# Shaping a nanobody against T cell receptor alpha variable 9-2

The target, human T cell receptor alpha variable 9-2: DSVTQMEGPVTLSEEAFLTINCTYTATGYPSLFWYVQYPGEGLQLLLKATKADDKGSNKGFEATYRKETTSFHLEKGSVQVSDSAVYFCALS

The starting nanobody: DVQLQESGGGLVQAGGSLRLSCAASGSISSMPLLGWWRQAPGKEREFVARIIPSGSTYLADSVKGRFTISIDSAENTLALQMNRLKPEDTAVYYCFAASDSVYWGQGTQVTVSS

The two are predicted to dock like this:
């Protein structure tokens, strides 16, 4: 099982629609997770989804568990500069 | 609640190597995200490396090619192999394990001298 995402700091402009891609490879039914680390803070759970077609949401972020494309892309439609952070996709 | 305990820190000369270990009270092989952070004196915590249960890894640019992260499921430990150490790698190293909550170890000091 594996996760592929763009990792590292994400620099954001206001008003932008944000998408951070995540795809995975798994033989079972993983739960999917997004974590965030804001500057000066510790890592925290942003959102999760535990079964196919579930949508996780928090703080205006959303991600849909898509088994057909094996993806869990993180989206937010009205980003703020304060959303600049490091984002991590994970599975279990 | 998962308890984490780091070991393997110490004093090493620049160019040297250290291997850190992180022992866990619960199963780490089922945790969605495991990894290492570090904090140098007067600085904010810095991401070092993470690994997921499948063995897929990601390392910060500052340590790529020098550090390797791994899981030993049989020993229920997370390891960080640190090679070609530099003085700027001096920091307290913390392991973490994340699920619905994020758990941290107490930290182990790594000091790299010239």
């Amino acid at each position: 099982d594996s996760v592929t995402q763009m990792e590292g700091p994400v620099t954001l402009s206001e008003e932008a629609f944000l998408t951070i891609n995540c795809t995975y490879t798994a033989t079972g039914y993983p739960s999917l997770f997004w974590y965030v680390q804001y500057p000066g803070e510790g890592l925290q759970l942003l959102l999760k989804a535990t079964k196919a077609d579930d949508k996780g949401s928090n703080k205006g972020f959303e991600a849909t568990y898509r088994k057909e494309t094996t993806s869990f892309h993180l989206e937010k439609g009205s980003v703020q500069v304060s959303d600049s952070a490091v984002y991590f996709c994970a599975l279990s | 609640d998962v308890q984490l305990q780091e070991s393997g820190g110490g004093l090493v000369q620049a160019g040297g190597s250290l291997r850190l270990s992180c022992a866990a009270s619960g199963s780490i092989s089922s945790m969605p995200l495991l990894g290492w952070w570090r904090q140098a004196p007067g600085k904010e915590r810095e991401f070092v490396a993470r690994i997921i249960p499948s063995g897929s890894t990601y390392l910060a640019d500052s340590v790529k090619g020098r550090f390797t992260i791994s899981i030993d499921s049989a020993e229920n430990t997370l390891a960080l192999q640190m090679n070609r150490l530099k003085p700027e790698d001096t920091a307290v190293y913390y392991c973490f394990a994340a699920s619905d909550s994020v758990y941290w170890g107490q930290g182990t000091q790594v000091t790299v001298s010239s």

Residues are numbered sequentially along each chain, not by an antibody scheme. Every structure and outcome here is a computed prediction, and nothing has been measured in an assay.

The site is mostly strand, including the target's F33, Y35, Q37, K48 and F88 through S92, bordered by its N-terminus and the loop from P39 to L43. The starting nanobody cannot be placed on it reliably. Each round tests one swap in the binder against the baseline, the best design so far.

## 1. S54→F

Does S54→F, in CDR2, give the target a stronger predicted partner than the baseline?

Prediction: No, an equivalent one. Neither the small hydroxyl nor the aromatic ring yields a trustworthy pose, so there are no contacts to compare. S54 stays.

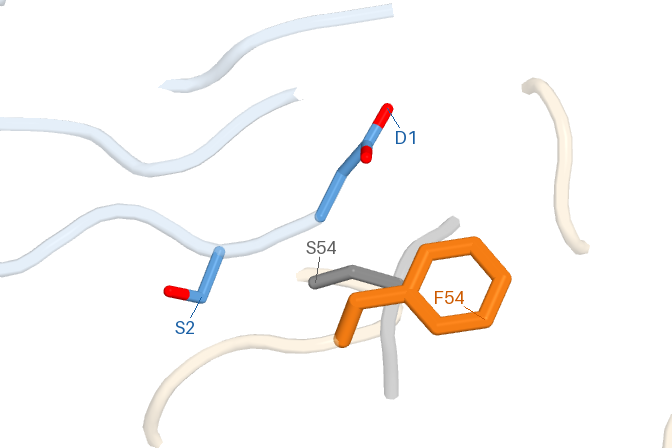
S54→F near target D1 and S2, with the old side chain gray, the new one orange and the target's residues blue. Each close-up shows one of several predicted models, with close polar atoms joined by dashes; the discussion ignores those that don't recur across predictions.

## 2. V102→W

Is V102→W, in CDR3, likely to hurt the interaction?

Prediction: Yes, it likely does. Tryptophan is much bulkier than valine, but with both poses uncertain, contacts cannot explain the loss. V102 stays.

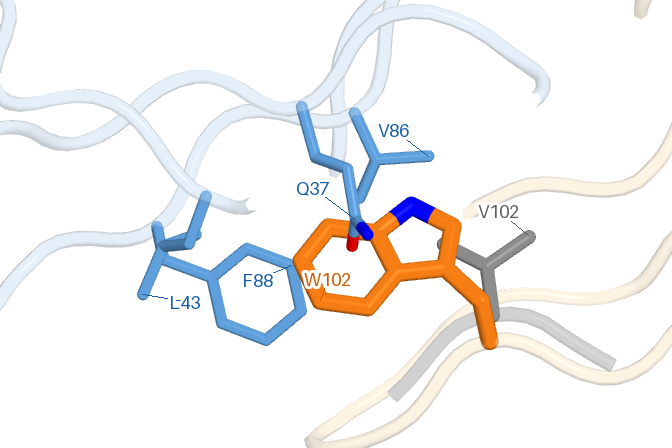
V102→W with target Q37, L43, V86 and F88, the old binder laid onto the new pose.

## 3. G55→A

Is the G55→A variant expected to outperform the baseline at binding?

Prediction: Yes, it outperforms. A credible pose appears, with this CDR2 alanine resting against the target's D1 and S2. The methyl group may both supply contact and restrain a loop that glycine leaves flexible. A55 enters the baseline.

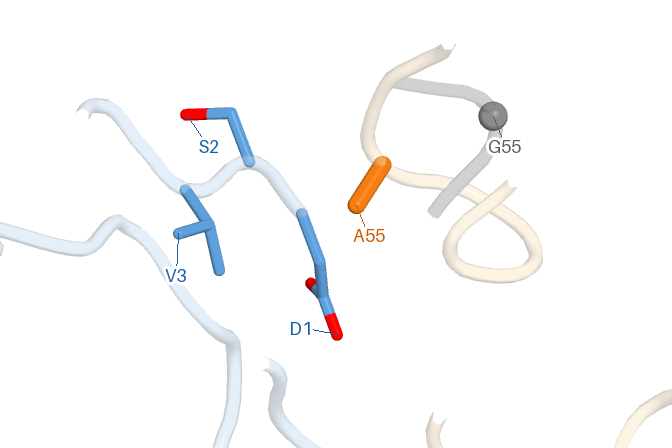
G55→A with target D1, S2 and V3.

## 4. A55→Y

Where does A55→Y stand relative to the baseline in modelled binding?

Prediction: Far behind. Alanine's fit against target D1 and S2 gives way to an uncertain pose. Taken with glycine, this suggests room for a small side chain but not a large ring. We keep A55.

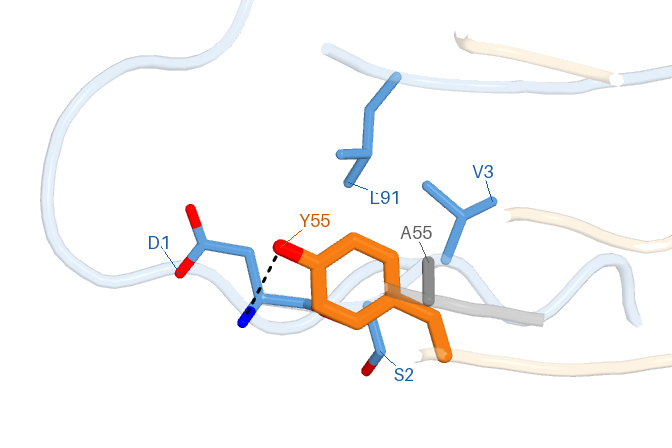
A55→Y with target D1, S2, V3 and L91.

## 5. S54→D

Does S54→D make a stronger predicted partner for the target?

Prediction: No, a comparable one. Both serine and aspartate hydrogen-bond to target D1, backbone to backbone. That bond needs no particular side chain, which probably explains the indifference. S54 remains.

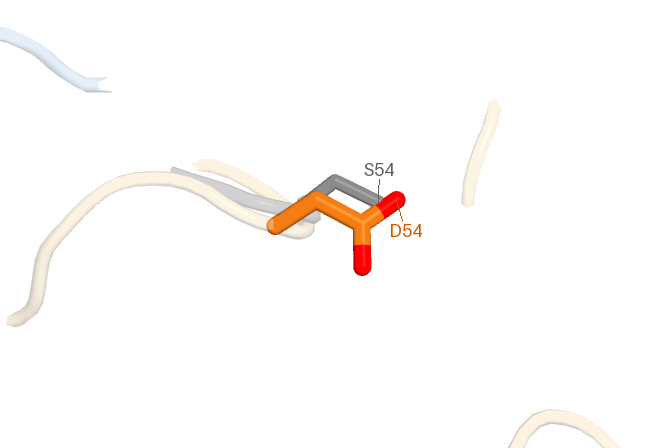
S54→D, with no target residue close enough to draw.

## 6. A98→W

Should we expect A98→W to harm the interaction?

Prediction: Yes, severely. This CDR3 alanine sits against target Y35, and with tryptophan the binder has no dependable placement. The indole is probably too large for the space. A98 is kept.

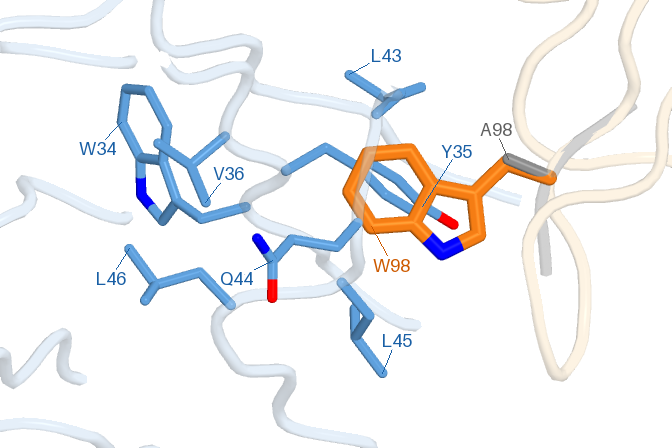
A98→W with target Y35, L43, Q44 and L45, the variant laid onto the earlier design's pose.

## 7. I52→L

Does the I52→L variant beat the baseline in predicted binding?

Prediction: No, it underperforms. In CDR2, isoleucine meets the target's V3 and A90, while leucine leaves the pose in doubt. The two are equal in size and similarly hydrophobic, so where the side chain branches seems to matter. I52 stays.

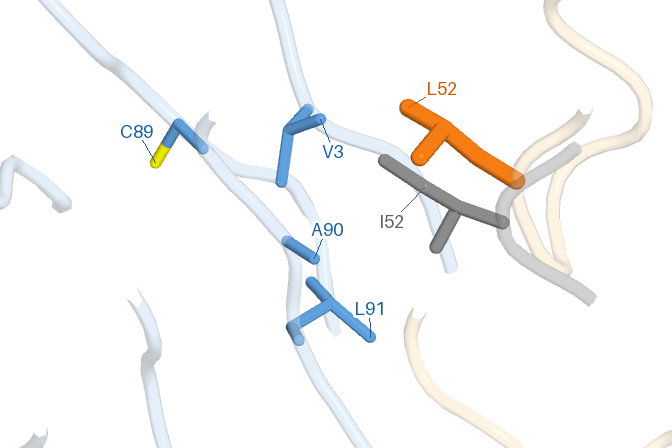
I52→L with target V3, C89, A90 and L91.

## 8. L33→V

Where does L33→V, in CDR1, rank against the baseline in computed binding?

Prediction: Behind it. Valine keeps leucine's contacts with target Y35 and F88 and adds L43. Elsewhere, binder W37 reaches target G42 and binder S54 bonds to the target's L91 backbone. Binder I52 trades target V3 for F88, while binder F47 and A55 lose target F88 and S2, respectively.

The shorter side chain may make the interface settle less well, though these mixed changes give no clear cause. We keep L33.

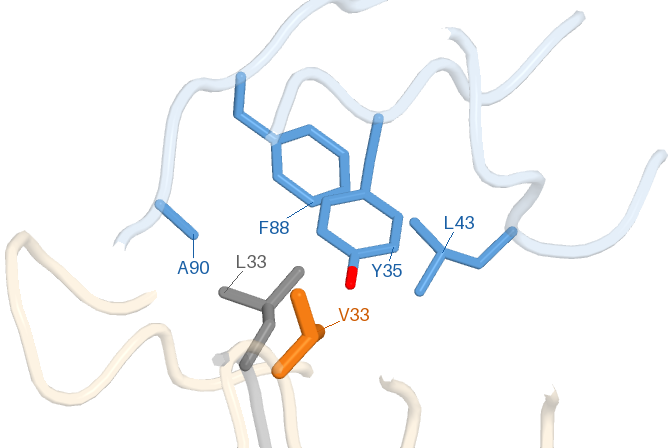
L33→V with target Y35, L43, F88 and A90.

## 9. Y58→R

Is the target predicted to find a stronger partner in Y58→R?

Prediction: No, a much weaker one. The CDR2 tyrosine lies against target E7, and with arginine no reliable pose remains. Although arginine could in principle pair with glutamate, the flat ring apparently offers more than a complementary charge. Y58 stays.

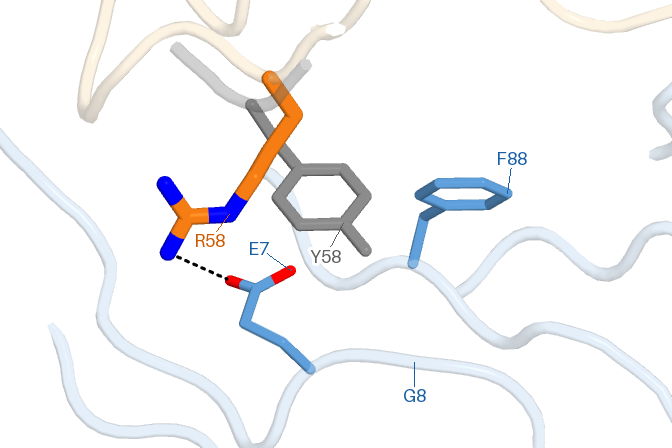
Y58→R with target E7, G8 and F88.

## 10. D100→F

Is D100→F likely to weaken the interaction?

Prediction: Yes, greatly. The CDR3 aspartate lies against target K48 and forms a salt bridge with it. Phenylalanine cannot pair with that charge, a plausible reason why the pose becomes uncertain. D100 is retained.

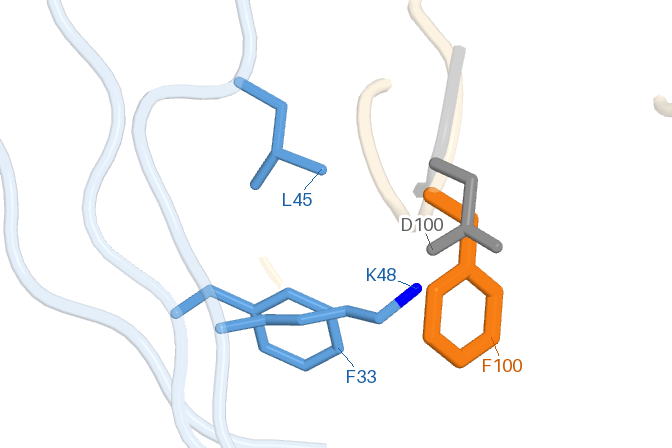
D100→F with target F33, L45 and K48.

## 11. F96→L

Should the F96→L variant outperform the baseline in modelled binding?

Prediction: Yes, by a wide margin. At the base of CDR3, both residues touch target L43, so the visible changes lie elsewhere. Framework W37 gains a hydrogen bond to target Q37 and contact with target F88, and framework E44 bonds to the target's G40 backbone. Binder P32 loses contact with target Y35.

The smaller leucine may let the framework seat more closely. L96 joins A55 in the baseline.

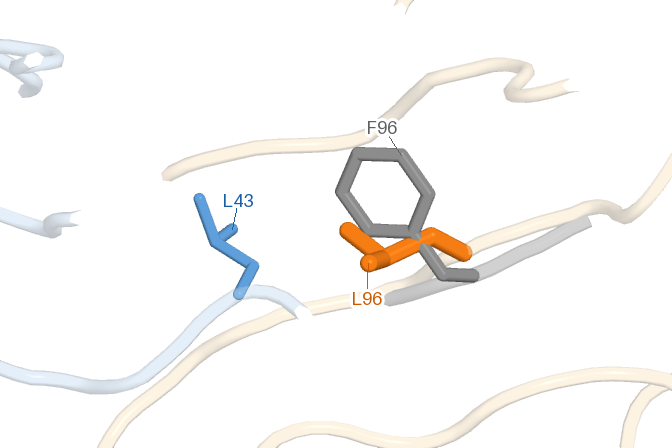
F96→L with target L43.

## 12. A98→M

How does A98→M compare with the baseline in predicted binding?

Prediction: It falls far behind. Alanine touches only target Y35, whereas methionine also reaches L43, Q44 and L45 and makes a backbone hydrogen bond to Y35. But the pose shifts. Binder P32 gains target Y35 and binder S54 gains target S2 and V3, while the framework contacts won in round 11 disappear.

As with tryptophan, bulk here seems to disturb the overall fit, whatever it adds locally. A98 stays.

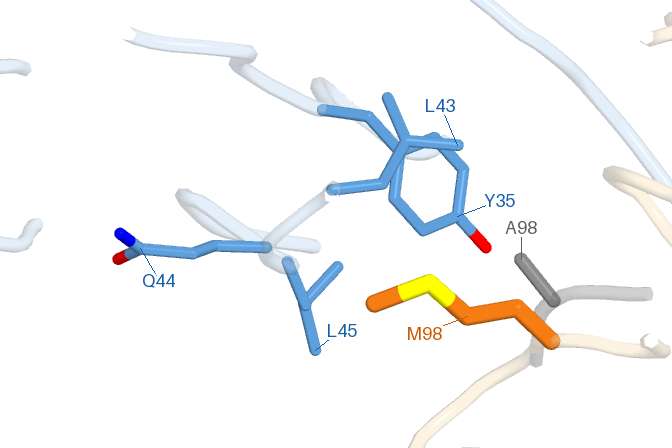
A98→M with target Y35, L43, Q44 and L45.

## 13. P32→F

Does P32→F offer the target a stronger computed partner?

Prediction: No, a far weaker one. The CDR1 proline nestles against target F33 and S92, while the phenylalanine variant cannot be placed with confidence. Proline's compact ring and constrained backbone may both be needed. We keep P32.

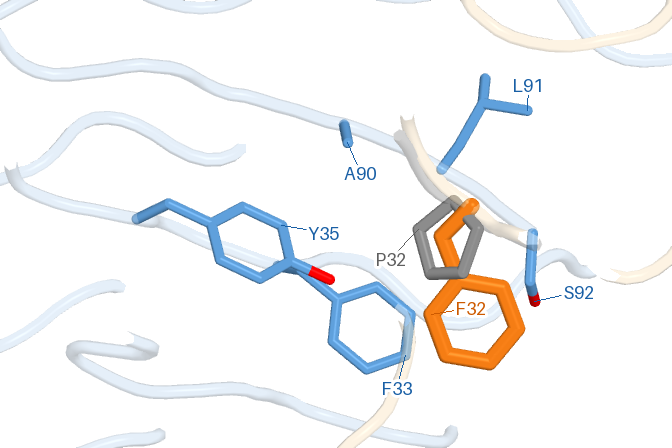
P32→F with target F33, Y35, A90, L91 and S92.

## 14. S30→Y

Would S30→Y be expected to hurt the interaction?

Prediction: No, it should actually help. At this CDR1 position, serine and tyrosine both merely graze target S92, so the contacts do not explain the gain. Y30 is carried forward with A55 and L96.

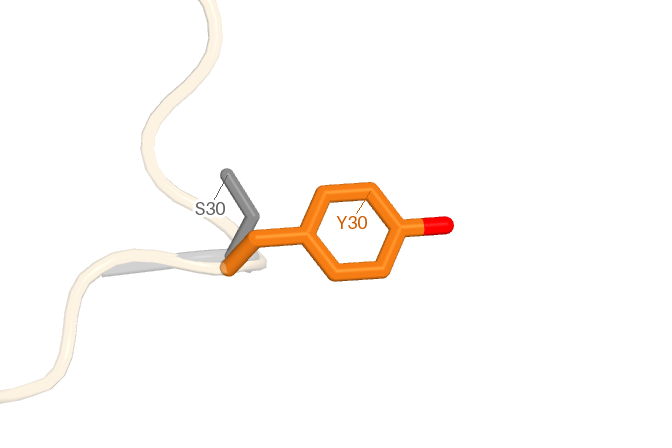
S30→Y, with no target residue near enough to draw.

## 15. P32→K

Is the P32→K variant predicted to bind better than the baseline?

Prediction: No, it underperforms badly. Proline now touches target F33, Y35, A90, L91 and S92, and lysine leaves no convincing pose. A charge is poorly suited to this largely nonpolar patch, but phenylalanine also fares badly, which points to proline's shape and rigidity. P32 remains.

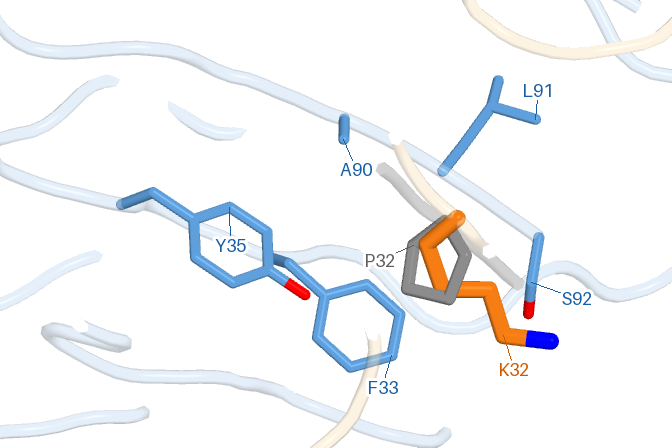
P32→K with target F33, Y35, A90, L91 and S92.

## 16. S101→D

Where does S101→D sit relative to the baseline in modelled binding?

Prediction: Level with it. Neither residue at this CDR3 position makes lasting contact with the target, so the added charge presumably has nothing to act on. S101 stays.

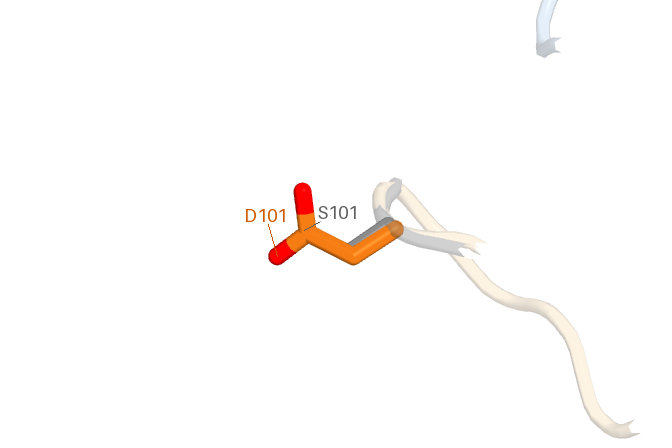
S101→D, with no target residue within drawing range.

## 17. S56→D

Does S56→D give the target a stronger predicted partner?

Prediction: No, about an equal one. The CDR2 serine bonds to the target's D1 backbone and leans on S2. Aspartate only brushes both, and binder I52 loses target L91. These contacts appear dispensable, but nothing is gained, so S56 stays.

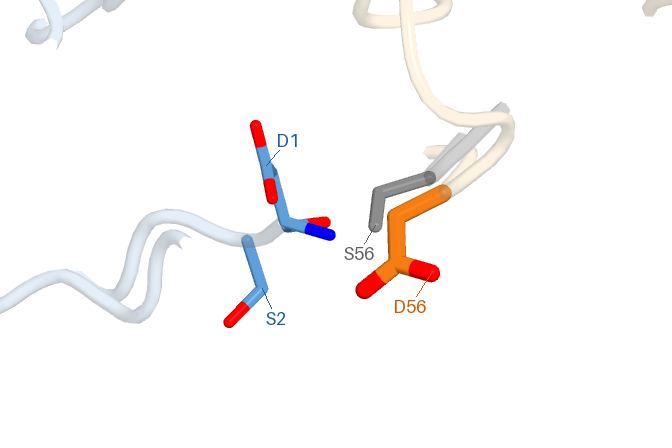
S56→D with target D1 and S2.

## The resulting design

The best design carries S30→Y, G55→A and F96→L. It has a confidently modelled interface and is predicted to bind far better than the start.

Its sequence: DVQLQESGGGLVQAGGSLRLSCAASGSISYMPLLGWWRQAPGKEREFVARIIPSASTYLADSVKGRFTISIDSAENTLALQMNRLKPEDTAVYYCLAASDSVYWGQGTQVTVSS

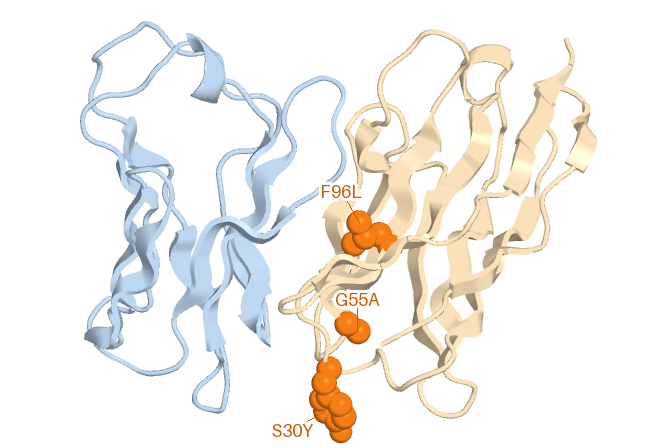
The whole final complex, target pale blue and binder pale orange, with side chains that differ from the start as orange spheres.

## What does this target want?

The predictions favor compact, nonpolar side chains against the target's Y35 and L43: proline at binder position 32, leucine at 33 and 96, alanine at 98 and valine at 102. Near the target's N-terminus they favor isoleucine at 52, alanine at 55 and tyrosine at 58. They also favor aspartate at 100 opposite target K48 and, for unclear reasons, tyrosine at 30. Binder positions 54, 56 and 101 tolerate the swaps tried.

The modelled interface also relies on binder residues never swapped here. W37, F47 and R50 gather at target F88, W37 and E44 hydrogen-bond to target Q37 and G40, and K64 pairs with target E7.

The predictions argue against extra bulk at binder positions 32, 55, 98 and 102, against trading away D100's charge or Y58's ring, and against assuming that conservative swaps at 33 or 52 are harmless. They favor side chains that let the whole binder seat well over those that simply touch more of the target.